Target: CheW-like domain-containing protein from Halieaceae

Target sequence: MSTDAFQTLRALSQQVIDFAAPVPATQELIQNWHGAAFDVLGTRCVISADETRMIVDLGDTIPLPGVKHWVRGLANVGGRVVAISDLTSFLSGGAKTSGGKQALIVNGRGIHTGLMIEQSYGGVRLSTEQLRTDIQVADELQPYISGVFSTNDGDYALFDTSKLLIDANFTEASVITSS

Starting minibinder: SDYEGLSDEELKEKAREEMEEVFRAIEEKLGFDTKKYREEFERELDKDGKREWAGILKLLFQREN

A model of the two together, with the target as the first chain:
């Protein structure tokens, strides 16, 4: 049985329990979007399960010479050497840091890297019907946000790593350049 | 800058010194053999001097494998 099928059965079981309470019939949204919730730059965000394989607690990091301030260094993640960047520091121009040890491990555009975040809230299921493109987020985040899920539990900014991984401000991590 | 006035070979040697500490730390603190990383570093360093060792750091440790 796939993980998705198991999670669906558990969700249905919870709905049966909740529905047995004396609550009026609700309009059920189809929870067809899956991802992970986290905080960065004081903002609640989500990332698609397609863009991240894991969130990890970092161990020791090895500093790198000649890199931007938001590059934390190298770490052992799942038996691989992975470059780690502090996403809060990158977005804030160095004014803030993530403050923790948690990182999203992302893949895309030939890049496998870790992004330190402020806090993780684990897996989340949302409805694409809740996704709005007319809600503004903080200016520092806006270039990397493809929409905002507007839900009864609050707003979740949809962080699109493809926008980050093509941004020269992020991908050019060296402070040392030849001409 | 710190690299102004250095010859190409002086820039390469400075890059080697800085990266040696990194490779030793990878071995000692992260527990990885660095032979392949050191070989790739030298190959890239020969192509483009100082700028390439910074690009090598990004290439070696952000590549999807």
């Amino acid at each position: 049985m796939s993980t998705d099928a198991f999670q669906t059965l558990r969700a249905l079981s919870q709905q049966v329990i909740d529905f047995a309470a004396p609550v009026p019939a609700t309009q059920e949204l189809i929870q067809n979007w899956h991802g992970a919730a986290f905080d960065v730059l004081g903002t609640r965000c989500v990332i698609s399960a397609d863009e991240t394989r894991m969130i990890v607690d970092l161990g020791d990091t090895i500093p790198l010479p000649g890199v931007k301030h938001w590059v934390r260094g190298l770490a052992n993640v799942g038996g691989r050497v992975v470059a780690i960047s502090d996403l809060t520091s990158f977005l804030s121009g160095g004014a803030k840091t993530s403050g923790g040890k948690q990182a999203l491990i992302v893949n895309g555009r030939g890049i496998h890297t870790g992004l330190m975040i402020e806090q993780s809230y684990g897996g989340v299921r949302l409805s694409t019907e809740q996704l709005r493109t007319d809600i503004q987020v903080a200016d520092e985040l806006q270039p990397y946000i493809s929409g905002v899920f507007s839900t009864n539990d609050g707003d979740y900014a949809l962080f699109d790593t493809s926008k980050l991984l093509i941004d020269a401000n992020f991908t050019e991590a060296s402070v040392i350049t030849s001409s | 800058s710190d690299y102004e006035g250095l010859s190409d070979e002086e820039l390469k040697e400075k890059a080697r010194e800085e990266m040696e500490e990194v490779f030793r730390a990878i071995e000692e603190k992260l527990g990885f053999d660095t032979k392949k990383y050191r070989e790739e570093f030298e190959r890239e360093l020969d192509k483009d001097g100082k700028r390439e060792w910074a690009g090598i750091l990004k290439l070696l440790f952000q590549r999807e494998n």

All structures and outcomes here were computed, and none rests on a binding measurement.

## Variant 1

The binder received Leu30Val/Phe32Gly/Arg63Lys. Leu30 in helix 1 had touched target Ile62, Ala75 and Asn76, and loop residue Phe32 had covered target Asn76, Gly79, Arg80 and Val81. Binder Arg63 had made only glancing contact.

Predicted binding was much weaker, so the starting design remained the baseline. The binder could not be placed reliably. Shrinking two hydrophobic side chains probably removed useful packing, though no single substitution can be blamed.

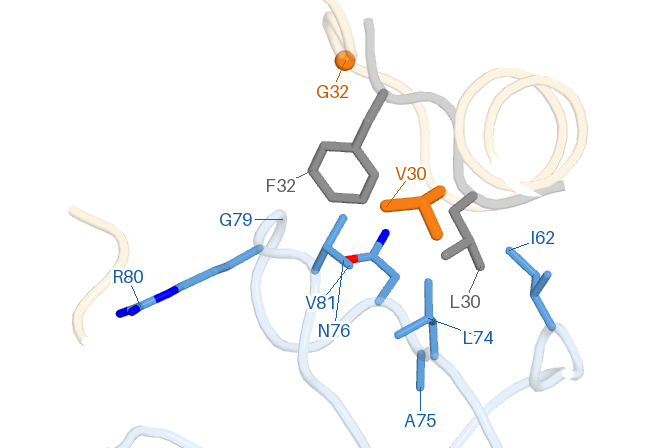
Leu30Val/Phe32Gly near target Ile62, Asn76 and Val81, with old side chains gray, new ones orange and target residues blue. In every panel, a dashed line is a polar contact in that particular model; the description keeps to bonds found in a majority of the models.

## Variant 2

Lys58Leu replaced a helix 3 lysine that had grazed target Phe170 and Ala173. Predicted affinity increased, making this the baseline. Leu58 rested against target Ala173, and binder Ala54 gained contact with target Ser174. Leucine likely suited this nonpolar patch better than a charged side chain.

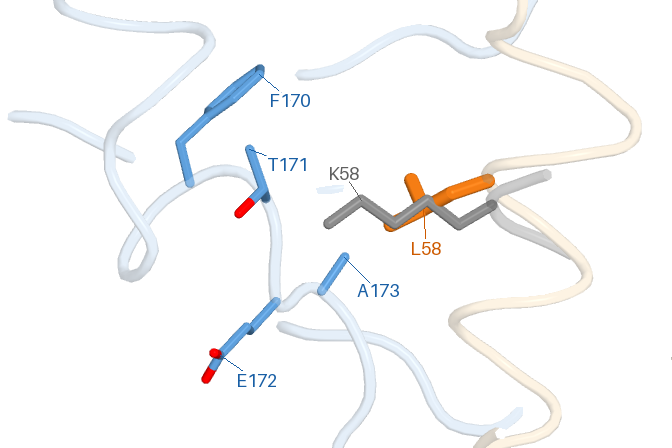
Lys58Leu beside target Phe170 through Ala173.

## Variant 3

Before Tyr3Phe/Leu11Phe/Ile26Val, loop residue Tyr3 had touched target Ile176. In helix 1, Leu11 had lacked a steady partner and Ile26 had met target Leu74.

Predicted binding was about the same, and the baseline stayed. Both phenylalanines reached target Ile176, while Val26 only brushed target Leu74 and Val81. Binder Leu30 picked up target Leu74, perhaps compensating for the shorter valine.

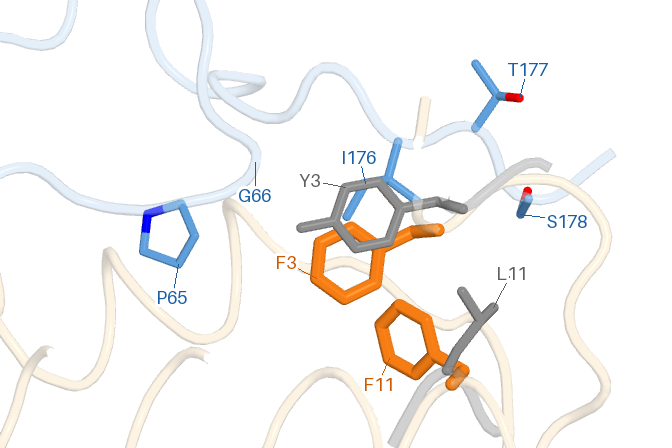
Tyr3Phe/Leu11Phe near target Pro65 and Ile176.

## Variant 4

Of the residues changed by Glu18Ala/Asp46Gly/Gly49Asp, only Glu18 in helix 1 had a steady contact, with target Pro65. Predicted affinity hardly moved, and the substitutions were dropped. Ala18 still touched that proline, suggesting the carboxylate was dispensable, and binder Leu58 added target Val71.

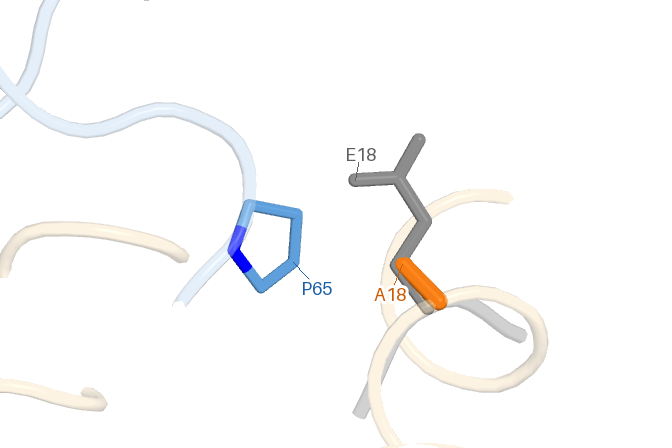
Glu18Ala beside target Pro65.

## Variant 5

Phe32Val/Trp53Tyr/Leu58Phe altered the loop residue covering target Asn76 and Gly79 through Val81, plus two helix 3 residues: Trp53 on target Ile176 and Leu58 on target Ala173.

The combination was expected neither to help nor to hurt, and was not kept. Phe58 spread across target Leu64, Val71, Ala83 and Ala173, but Val32 retained only target Val81, and Tyr53 had no steady partner. Gains and losses in packing may have cancelled.

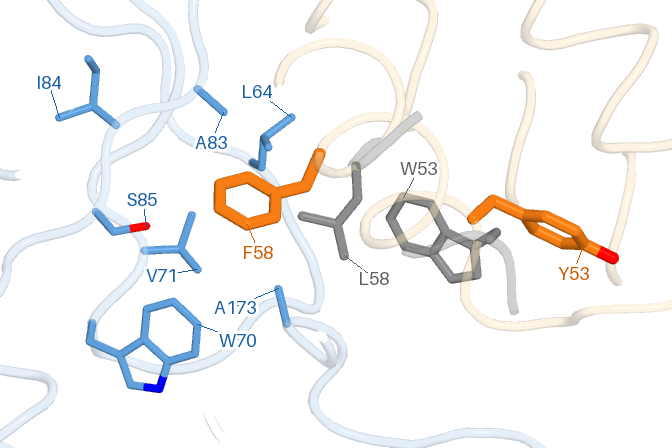
Trp53Tyr/Leu58Phe with target Leu64, Val71, Ala83 and Ala173.

## Variant 6

Ile26Val alone shortened the helix 1 side chain lying against target Leu74. With predicted binding essentially unchanged, the baseline held. Val26 only skimmed target Leu74 and Val81, so isoleucine's extra carbon apparently contributed little.

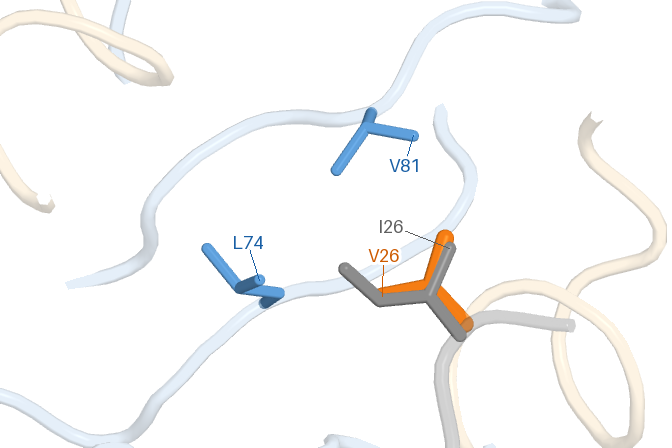
Ile26Val near target Leu74 and Val81.

## Variant 7

This variant carried Phe32Val/Glu52Ser/Gln62Ser. Phe32 had covered the patch around target Val81, and loop residue Glu52 had touched target Thr177. Gln62 in helix 3 had contacted target Ala83 and Thr113, with a backbone hydrogen bond to target His112.

Predicted binding was stronger, and all three substitutions entered the baseline. Ser52 hydrogen-bonded to target Ser174 and the backbone of target Ile176. Val32 still met target Val81, and Ser62 kept the backbone bond. Binder Leu30 gained target Asp60 and Leu74, plus a backbone hydrogen bond to target Asn76. A small hydroxyl side chain fitting against the target loop at position 52 of the binder could explain the gain, but that substitution was not isolated.

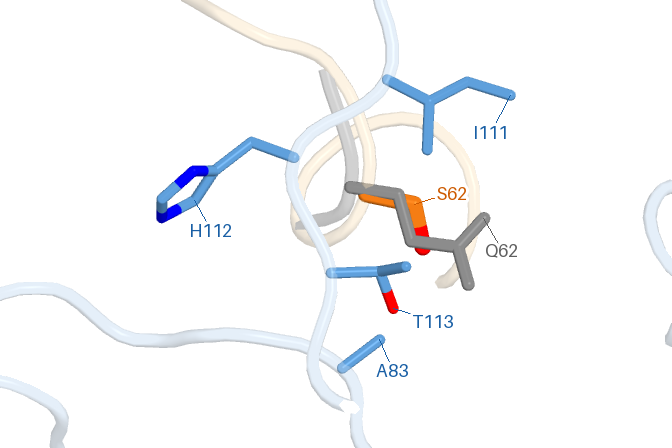
Gln62Ser near target Ala83, His112 and Thr113.

## Variant 8

Ala25Lys/Ile26Val/Gly55Ser spanned helices 1 and 3. Ala25 had touched target Ile62, Ile26 had met target Leu74 and Val81, and Gly55 had grazed target Ser174.

Predicted affinity stayed level, and nothing was carried forward. Lys25 kept its partner, plausibly through its aliphatic stem, and Ser55 remained marginal. Val26 made only light contact, and binder Leu30 lost target Val81.

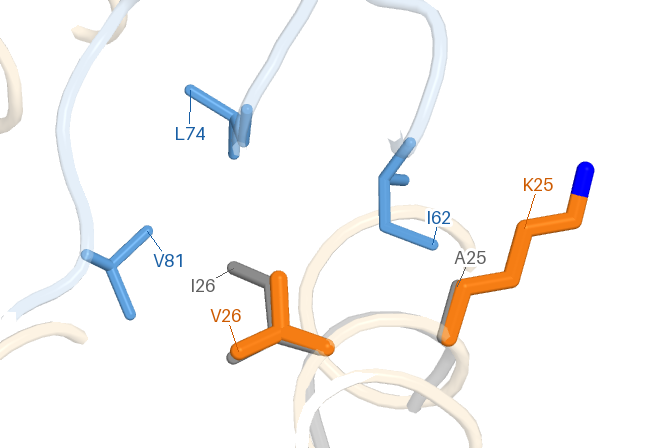
Ala25Lys/Ile26Val with target Ile62, Leu74 and Val81.

## Variant 9

Leu11Arg/Met19Gly/Ile26Val lay entirely in helix 1. Leu11 had brushed target Ser179, Met19 had made no lasting contact, and Ile26 had rested on target Leu74 and Val81.

The set was expected to help and became the baseline. Neither Arg11 nor Gly19 steadily touched the target, and Val26 did so only lightly, although binder Leu57 gained target Leu64. These contacts do not clearly explain the improvement. Ile26Val alone had been neutral on an earlier baseline, which hints at the other substitutions or a combined effect.

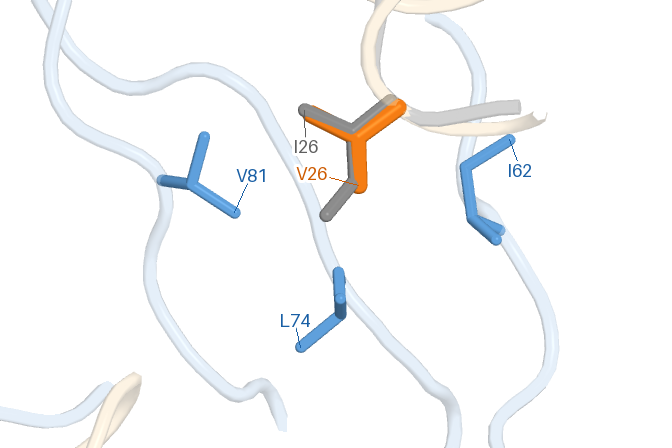
Ile26Val among target Ile62, Leu74 and Val81.

## Variant 10

Leu58Arg changed the helix 3 residue seated against target Val67, Ala173 and Ser174. Predicted affinity decreased, so leucine stayed. Arg58 touched target Trp70, Val71 and Ala173 and hydrogen-bonded to target Ser85 and the backbones of target Phe170 and Thr171. Elsewhere, binder Leu30 lost target Asp60 and binder Glu64 lost target His112. The new bonds probably did not repay the cost of stripping water from a charge, consistent with leucine's advantage over lysine here.

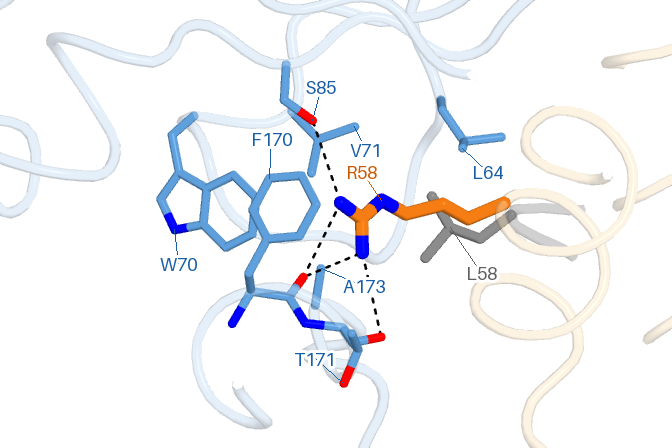
Leu58Arg with target Trp70, Val71, Ser85, Phe170 and Ala173.

## Variant 11

The substitutions were Val26Trp/Lys29Leu/Trp53Tyr. In helix 1, Val26 had skimmed target Ile62, Leu74 and Val81, and Lys29 had lain against target Ile62. Binder Trp53 had spanned target Pro65 and Ile176.

Predicted binding was far weaker, and the variant was discarded. Trp26 met target Val81 and Leu29 kept target Ile62. Tyr53 touched target Pro65 and bonded to its backbone but lost target Ile176. Binder Val22 lost target Pro65, and binder Leu30 lost target Asp60 and Leu74. The bulky Trp26 may have displaced helix 1, though it was not tested alone.

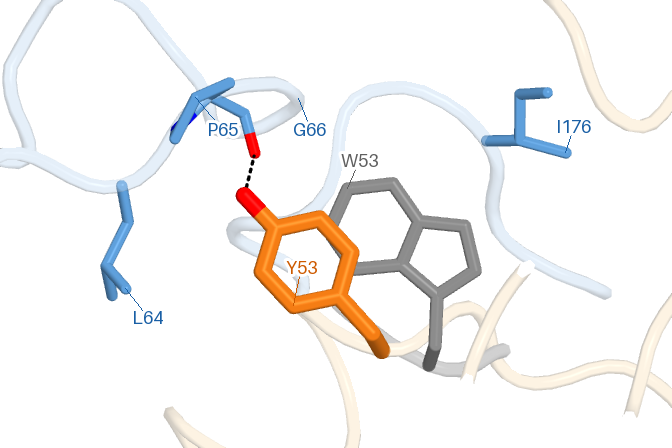
Trp53Tyr near target Pro65 and Ile176.

## Variant 12

Asp2Pro/Trp53Phe/Gly55Ser changed a loop aspartate without steady contacts, the tryptophan on target Pro65 and Ile176, and the glycine grazing target Ser174. Little changed in predicted affinity, and the baseline was retained. Phe53 kept both partners, suggesting a smaller aromatic ring could serve. Pro2 and Ser55 added no contacts.

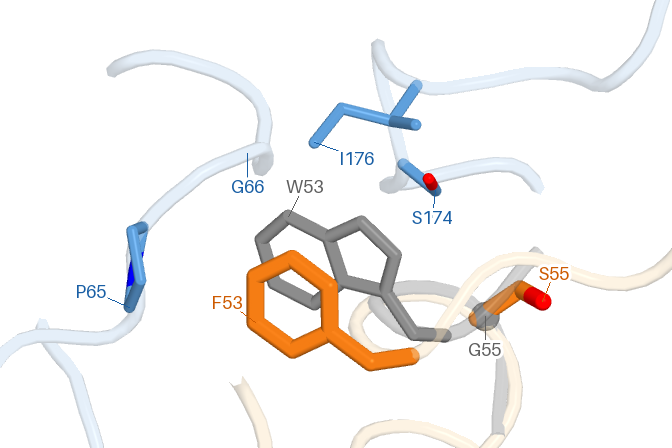
Trp53Phe/Gly55Ser with target Pro65, Ser174 and Ile176.

## Variant 13

Before Val22Ile/Ala25Lys/Gly49Glu, helix 1 residue Val22 had touched target Leu64 and Pro65, and Ala25 had touched target Ile62. Loop residue Gly49 had no steady partner.

Predicted binding was comparable, and the substitutions were set aside. Ile22 held only target Leu64, which binder Leu57 lost. Lys25 stayed on target Ile62, and Glu49 found no partner. The added bulk apparently brought no better packing.

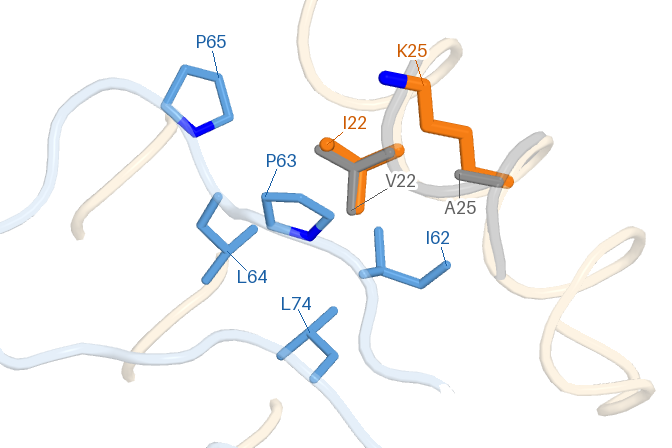
Val22Ile/Ala25Lys beside target Ile62, Leu64 and Pro65.

## Variant 14

Asp46Asn/Trp53Leu/Ser62Asn altered a helix 2 residue outside the interface, the tryptophan spanning target Pro65 and Ile176, and the serine backbone-bonded to target His112.

No clear effect on binding was predicted, so the baseline stood. Asn62 kept the backbone bond and added a hydrogen bond to target Thr113, while Leu53 merely brushed target Pro65. The polar gain may have offset the lost aromatic packing.

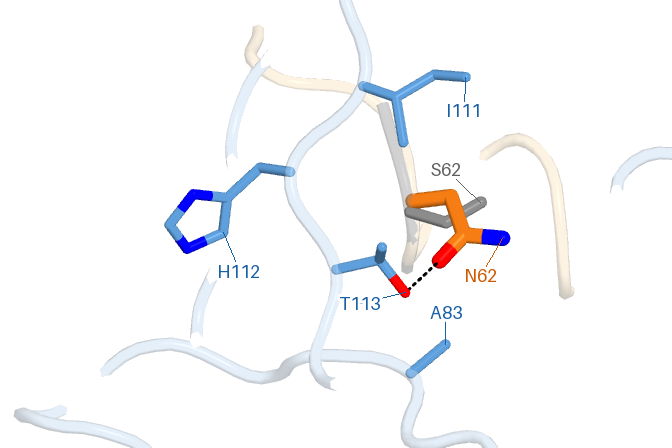
Ser62Asn near target His112 and Thr113.

## Variant 15

Ser52Trp replaced the loop serine hydrogen-bonded to target Ser174 and the backbone of target Ile176. The substitution was expected to hurt and was not adopted. Trp52 lost those bonds and only grazed target Thr177, and binder Val22 lost target Pro65. The indole was probably too large to sit where the hydroxyl had.

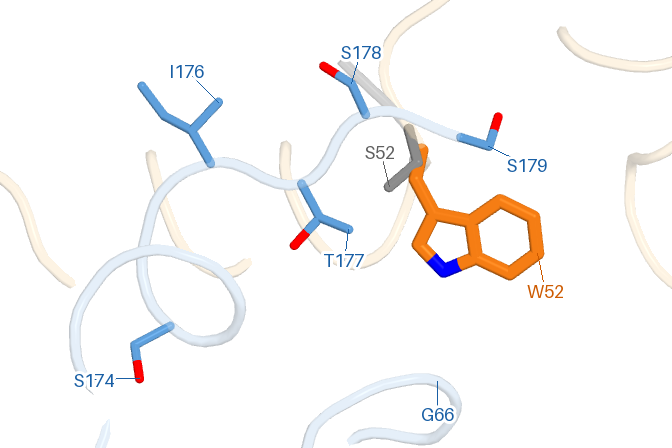
Ser52Trp beside target Ser174, Ile176 and Thr177.

## Final design

Variant 9 was the best overall, with a confidently modelled interface and far stronger predicted binding than the start. It carried Leu11Arg/Met19Gly/Ile26Val/Phe32Val/Glu52Ser/Lys58Leu/Gln62Ser.

Final sequence: SDYEGLSDEERKEKAREEGEEVFRAVEEKLGVDTKKYREEFERELDKDGKRSWAGILLLLFSREN

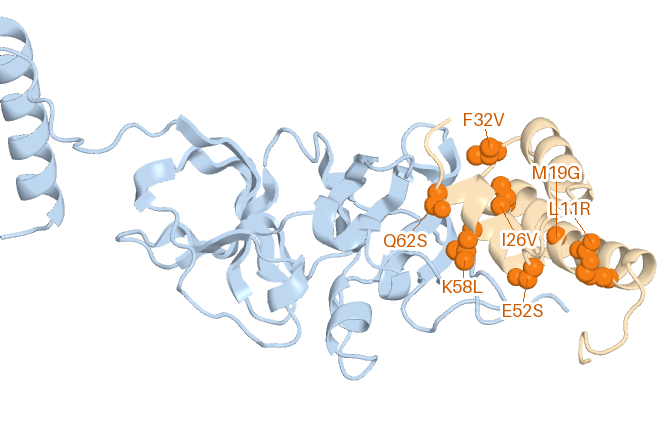
The final complex, with the target pale blue, the binder pale orange and side chains that differ from the start as orange spheres.

## What the target wants

The predictions favored nonpolar packing over target Ile62, Leu64, Pro65, Leu74 and Val81, supplied largely by binder Val22, Leu30, Val32, Tyr37, Leu57 and Phe61. Binder position 26 accepted valine or isoleucine, and position 32 valine or phenylalanine.

At binder position 58, near target Ala173, the predictions preferred leucine to lysine or arginine. At binder position 52 they favored a small hydrogen-bonding serine. Tryptophan or phenylalanine at binder position 53 bridged target Pro65 and Ile176, though some variants tolerated losing that packing. Binder position 62 bonded to target His112 through its backbone with every side chain tried.

The predictions disfavored a positive charge at binder position 58 and tryptophan at 52. The largest predicted losses came from combinations that shrank binder positions 30 and 32 together or included tryptophan at 26.